# Fitting a nanobody to an MqsA family antitoxin

A surface made largely of loops, bordered by strand and helix, poses an awkward chemical problem when it mixes greasy side chains with charged ones. A binder has to cover the former without stripping water from polar groups that it cannot then satisfy. Here that surface belongs to a type II toxin-antitoxin system MqsA family antitoxin from the Bacteroidota/Chlorobiota group, possibly just one domain of the protein. All structures and binding effects described here are computed, and none is measured.

Target sequence: MMKKFEYCFLCSGVLVGQQVTKIQTWKGELVGIIENVPAWVCNQCGERYYDAPTLEKIDVLLSKREQPKKNLIVPAYEF

Starting nanobody: DVQLVESGGGLVHPGGSLRLSCAASGRTSSLYAMGWFRQAPGKDREFVAAINLKTGSAYYADSVQGRFTISRDNDKNSVYLQMNSLKPEDTAVYYCAAKRGSRGSGSRGKIDYWGRGTQVTVSS

Residues are numbered sequentially along each chain, with no antibody numbering scheme. Every swap is in the binder, and each variant is built on and compared with the working design, the best one so far. At first that is the starting nanobody, which the models cannot place on the target with confidence.

## Across the three CDR loops

The first variant combines N52R in CDR2 with S102V in CDR3, and seems to hurt predicted binding. It trades a small amide for a long cation and a hydroxyl for a branched hydrocarbon. The binder has no dependable placement before or after, so neither swap can be singled out.

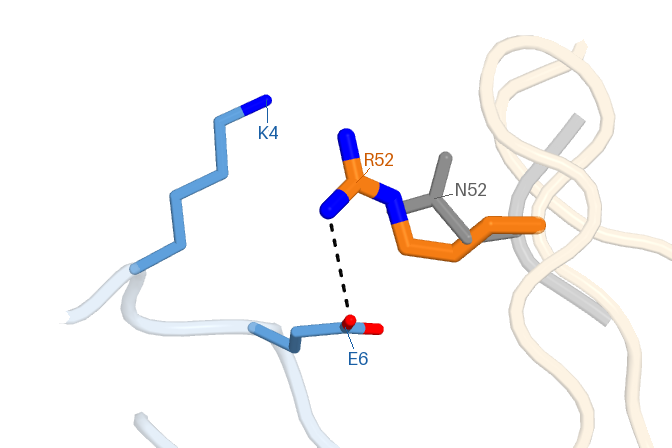
N52R near target K4 and E6, with the old side chain in gray, the new one in orange and the target's residues in blue. Dashes in these pictures mark polar contacts in a single prediction; the text counts only contacts that most of the models share.

With R108Y in CDR3, modelled binding is reduced. An aromatic ring replaces a flexible, positively charged side chain, but the docking remains too uncertain to say what either touches.

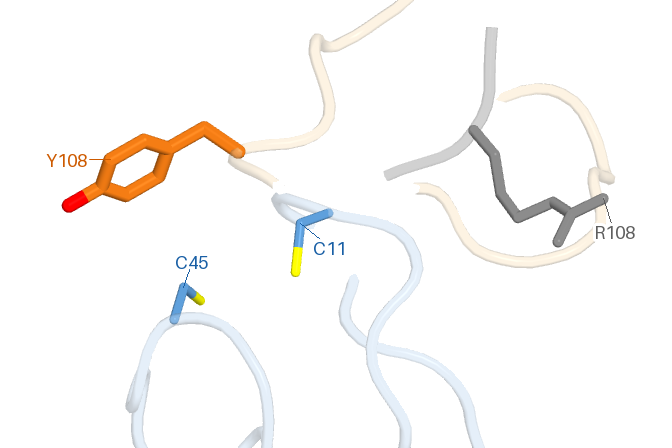
R108Y near target C11 and C45, with the old binder laid onto the new pose.

Following Y32W in CDR1, the binder is expected to hold the target about as tightly as before. The larger ring system offers more surface for burial, yet no settled interface emerges.

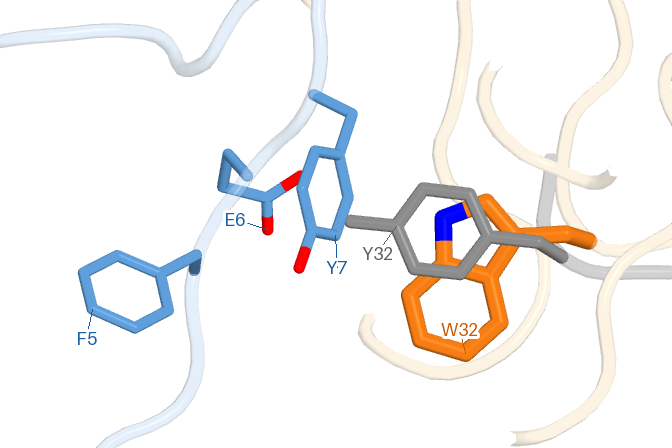
Y32W with target F5, E6 and Y7.

Predicted binding after A97S and R108S, both in CDR3, is weaker. One adds a hydroxyl at the base of the loop, and the other removes a long cation. Both replacements of binder R108 so far accompany a decline, although this one is confounded by its partner and there are no trustworthy contacts to consult.

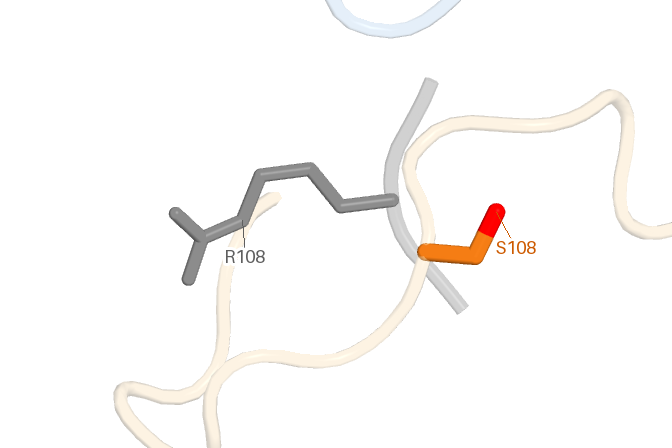
R108S, with no target residue close enough to be drawn.

Once Y59H is made in CDR2, the computed interaction is undermined. Histidine keeps a ring here, but a smaller and more polar one. The orientation of the binder is still unresolved, which leaves the cause open.

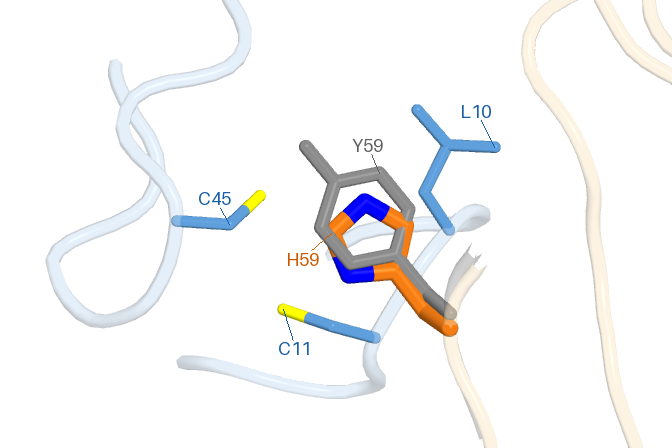
Y59H near target L10, C11 and C45, with the old binder laid onto the new pose.

For K99Y in CDR3, the prediction is weaker binding. The loop gives up a positive charge for a bulky ring, without finding a definite seat on the target.

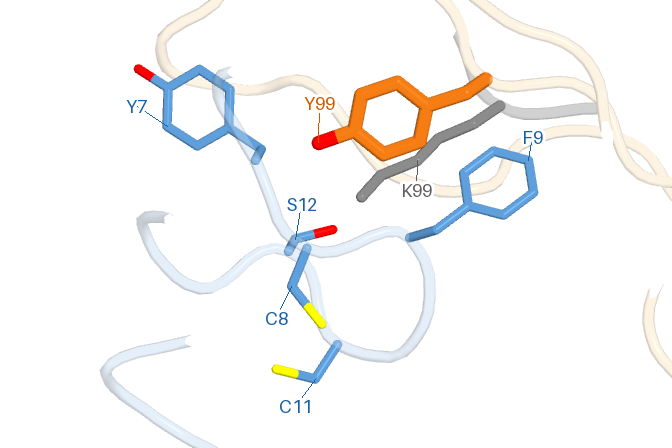
K99Y with target Y7, C8, F9, C11 and S12.

Pairing A97R with K110T seems to hurt modelled binding too. The swaps move a positive charge from one end of CDR3 to the other and crowd a former alanine position. They might disturb the loop itself, but no reliable structure supports that guess.

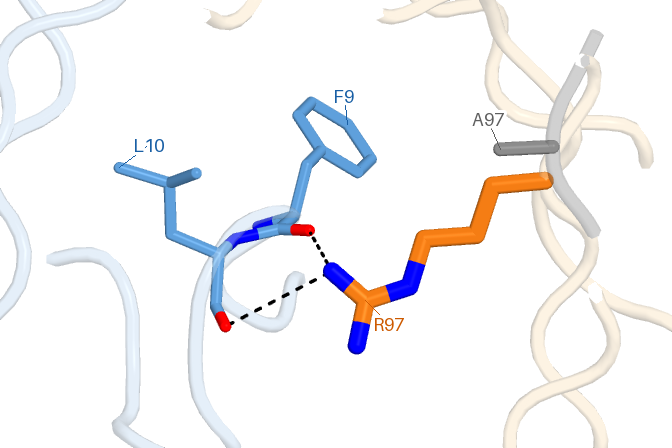
A97R near target F9 and L10.

With K99M, predicted binding is again reduced. Methionine has roughly the reach of lysine without its charge. Since both neutral replacements do worse, the charge may matter in this design, though the uncertain docking cannot show how.

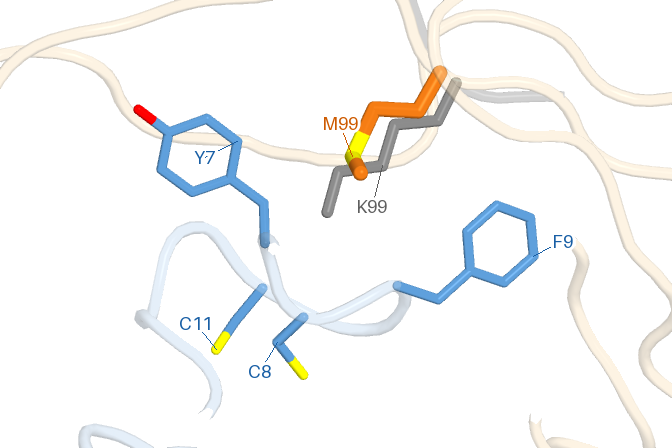
K99M with target Y7, C8, F9 and C11.

Following Y59L in CDR2 and S107G in CDR3, the binder is expected to hold the target far more tightly. A confident pose now appears, with binder L59 nestled against target F5, W40 and Y49, while binder G107 only grazes target Y7 and C8.

Leucine plausibly suits this aromatic cluster because it is compact and wholly nonpolar, whereas tyrosine and histidine each bring a rigid ring and a polar group. Glycine, however, could let CDR3 adopt a new shape, and no variant separates the two effects. Both swaps enter the working design.

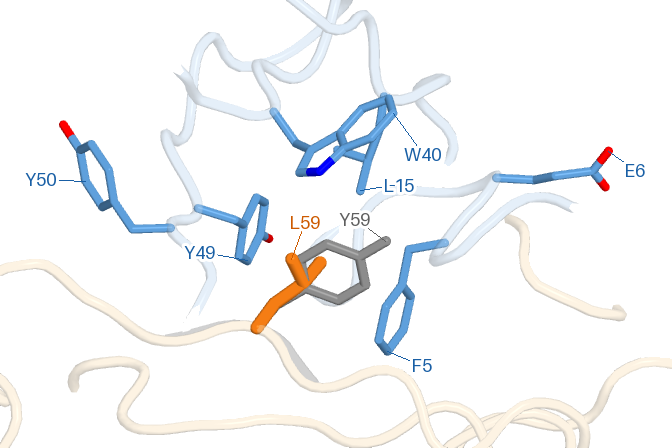
Y59L among target F5, E6, L15, W40, Y49 and Y50.

## CDR2 and the target's N-terminal loop

Computed binding after S57Y is improved. The serine, in CDR2, rests against target K4 alone. Tyrosine keeps that contact, extends the packing to target F5, W40 and D51, and hydrogen-bonds to W40 and D51. The likely advantage is that its ring covers nonpolar surface while delivering a hydroxyl to polar partners beyond the reach of serine. Y57 is carried forward.

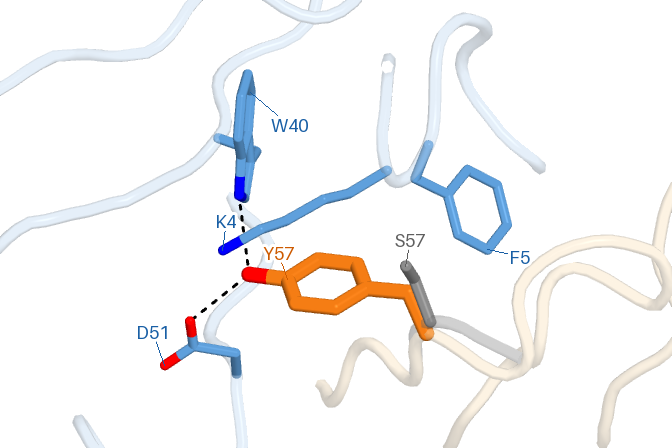
S57Y with target K4, F5, W40 and D51.

Once Y57W is made, the predicted interaction is weakened. Tryptophan still lies against target K4 and W40, but meets M2 and E6 in place of F5 and D51, and the tyrosine's hydrogen bonds disappear. Binder N52 and T55 also lose their hydrogen bonds to the backbone of target K4. Size alone is apparently not the point, since the indole lacks the hydroxyl and seems to unsettle its neighbours. The working design keeps tyrosine.

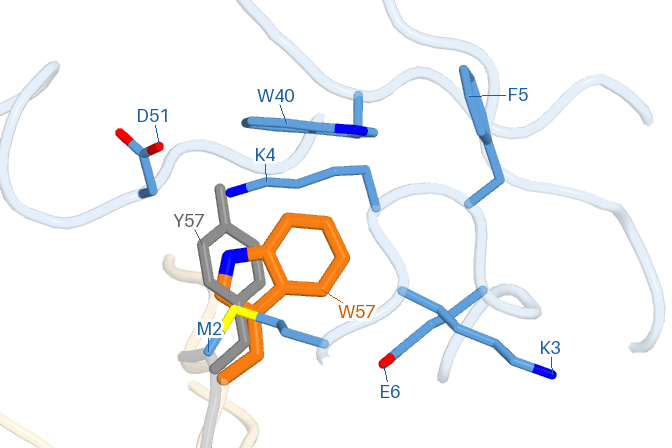
Y57W with target M2, K3, K4, F5, E6, W40 and D51.

For T55E, also in CDR2, the prediction is stronger binding. Threonine hydrogen-bonds to the backbone of target K4, whereas glutamate lies along that lysine and forms a salt bridge with it. Elsewhere, binder L59 gains contact with target F9 and D51, while binder Y32 loses its packing against target Y7 and its hydrogen bonds to the backbone of E6 and Y7. The charge pair is the obvious explanation, though this wider resettling may contribute. E55 joins the working design.

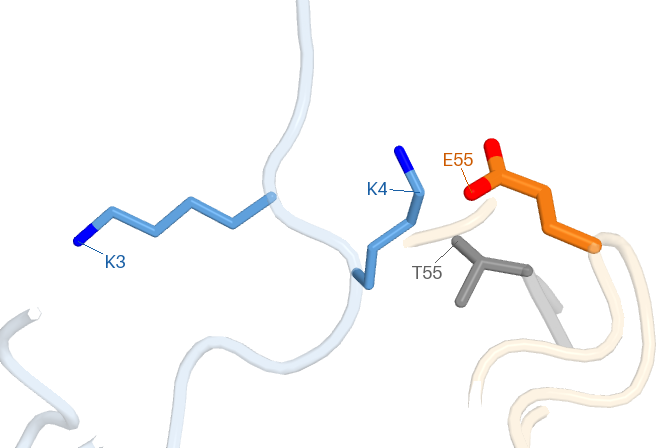
T55E beside target K3 and K4.

## The flanks of CDR2 and the CDR3 loop

N52E together with S102G seems not to matter for predicted binding. Binder N52 hydrogen-bonds to the backbone of target K4 and leans on F5, and the glutamate gives up that bond but lies against both residues. Position 102 makes no lasting contact in either form. Binder E55 loses its packing on target K4, and binder R108 its hydrogen bond to the backbone of target S12. Either these losses are cheap or the new packing offsets them, and the working design stays as it is.

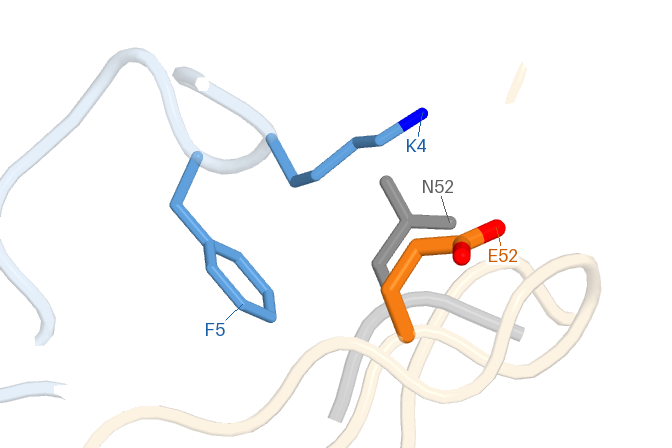
N52E with target K4 and F5.

With S102G alone, modelled binding is essentially maintained. Neither serine nor glycine engages the target steadily, and the hydrogen bond from binder R108 to target S12 again disappears at no evident cost. Taken with the previous variant, this suggests that N52E is roughly neutral too. Neither swap is kept.

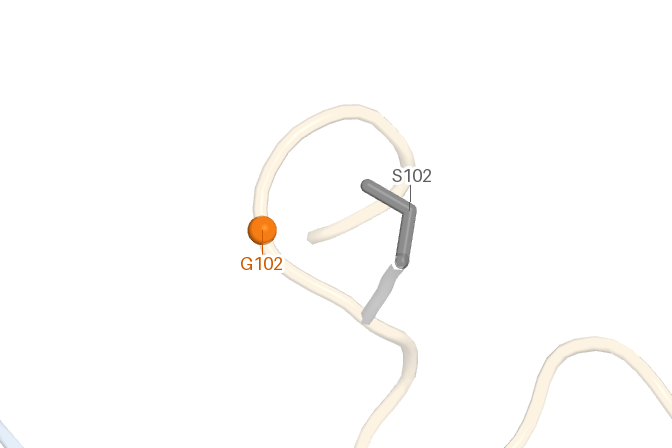
S102G, with the old binder laid onto the new pose and no target residue close enough to be drawn.

Following R100S in CDR3, the binder is expected to hold the target about as tightly as the working design does. Neither side chain has a consistent partner on the target, which probably explains why so much length and charge can go. The arginine stays.

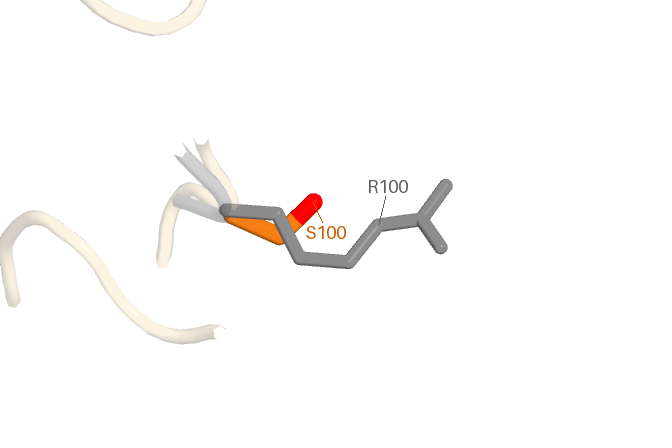
R100S, with no target residue close enough to be drawn.

Predicted binding after N52D and A58L, both in CDR2, is greatly reduced. The aspartate loses the asparagine's hydrogen bond and merely brushes target K4 and F5. Binder A58 only skims target Y50, D51 and A52, and the leucine now presses on A52, in a helix. Binder L59 loses contact with target W40, binder E55 no longer packs along target K4, and the bond from binder R108 to target S12 goes. This variant alone cannot say which swap is responsible.

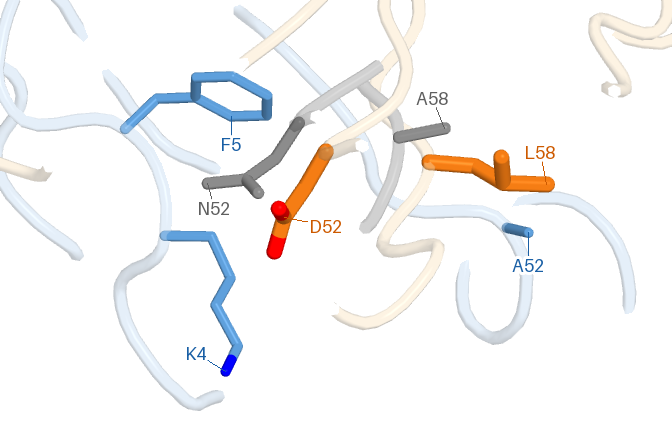
A58L and N52D with target K4, F5 and A52.

Once K54R is made in CDR2, the computed interaction is much the same. The charge is conserved, and neither residue stays in touch with the target. Binder A33 slips off target F5 without a noticeable penalty, and the swap is not adopted.

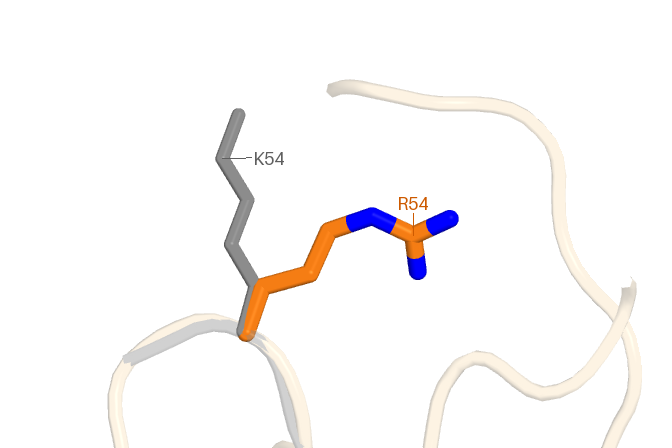
K54R, with no target residue close enough to be drawn.

For A58L on its own, the prediction is far weaker binding. This swap is therefore enough to produce a large drop, and the cost of N52D remains unknown. Like alanine, the leucine only skims target Y50, D51 and A52, so its own contacts explain little.

The better clue is next door, where binder L59 parts from target W40 in both variants carrying A58L. The bond from binder R108 to target S12 also goes, but that loss is harmless elsewhere. Extra bulk between binder Y57 and L59 may shift the strand that presents them, so alanine is retained.

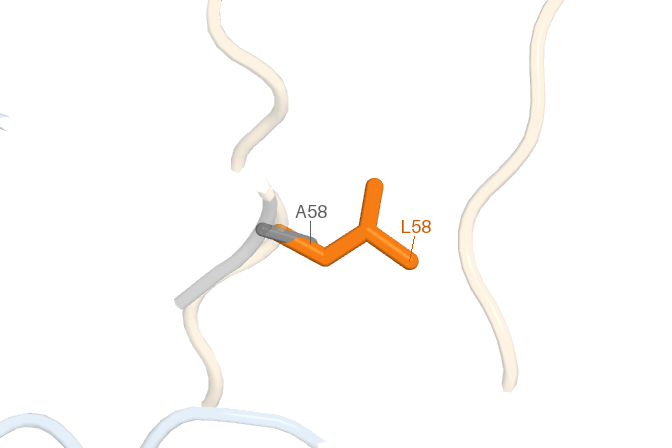
A58L, with no target residue close enough to be drawn.

R108M in CDR3 seems to make little difference to predicted binding. Arginine packs against target Y7 and S12 and hydrogen-bonds to the S12 backbone, while methionine makes only glancing contact with the pair. These interactions appear dispensable in the present pose. The earlier declines at this position involve other side chains in a binder without a defined pose, so they need not conflict. R108 stays.

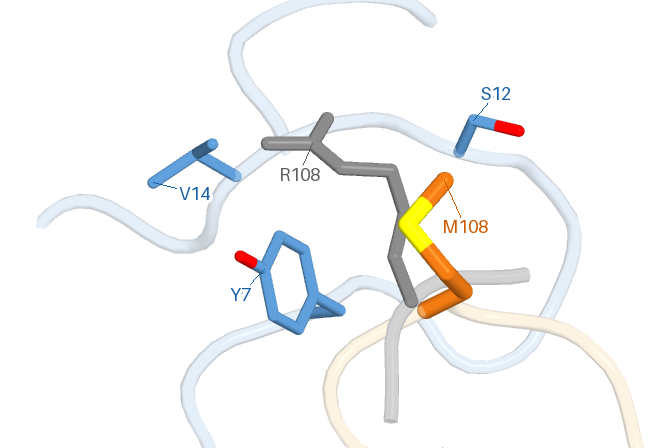
R108M with target Y7, S12 and V14.

## The assembled interface

The best design overall carries T55E, S57Y, Y59L and S107G. It is predicted to bind far better than the starting nanobody, through a confidently modelled interface.

Final nanobody: DVQLVESGGGLVHPGGSLRLSCAASGRTSSLYAMGWFRQAPGKDREFVAAINLKEGYALYADSVQGRFTISRDNDKNSVYLQMNSLKPEDTAVYYCAAKRGSRGSGGRGKIDYWGRGTQVTVSS

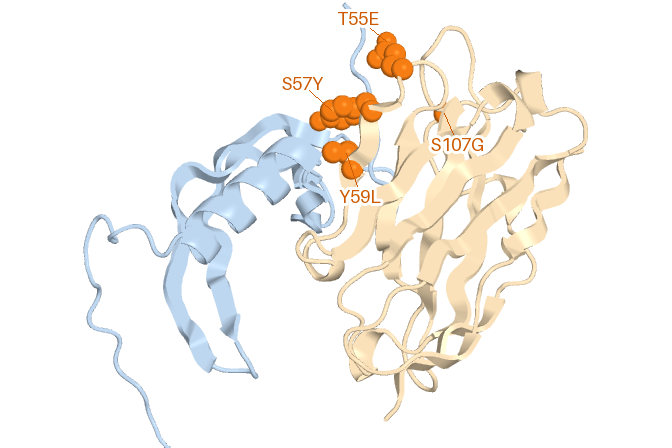
The whole final complex, with the target in pale blue, the binder in pale orange and the side chains that differ from the start as orange spheres.

The predictions favor a binder that leads with CDR2 and its neighbouring framework. At position 59 they favor a compact hydrophobe, leucine, against target F5, F9, W40 and Y49, with the caveat that it is only seen alongside G107. Position 57 does best with tyrosine, whose ring covers target K4 and F5 and whose hydroxyl can engage W40 and D51. Position 55 favors glutamate, opposite target K4.

Around this core, binder Y32 and N52 hydrogen-bond to the backbone of target K4 and join binder A33 and A50 around target F5. In the framework, F47 covers target F9, L10 and Y49, Y60 pairs backbone to backbone with target Y50 and rests on A52 and L55, and D62 forms a salt bridge with target K22. These supporting roles rest mainly on the modelled structure, and position 52 appears to tolerate glutamate.

Once this pose is established, binder positions 54, 100, 102 and 108 are indifferent to the swaps tried. What the predictions argue against is added bulk in the core: tryptophan at 57 and, above all, leucine in place of the small alanine at 58.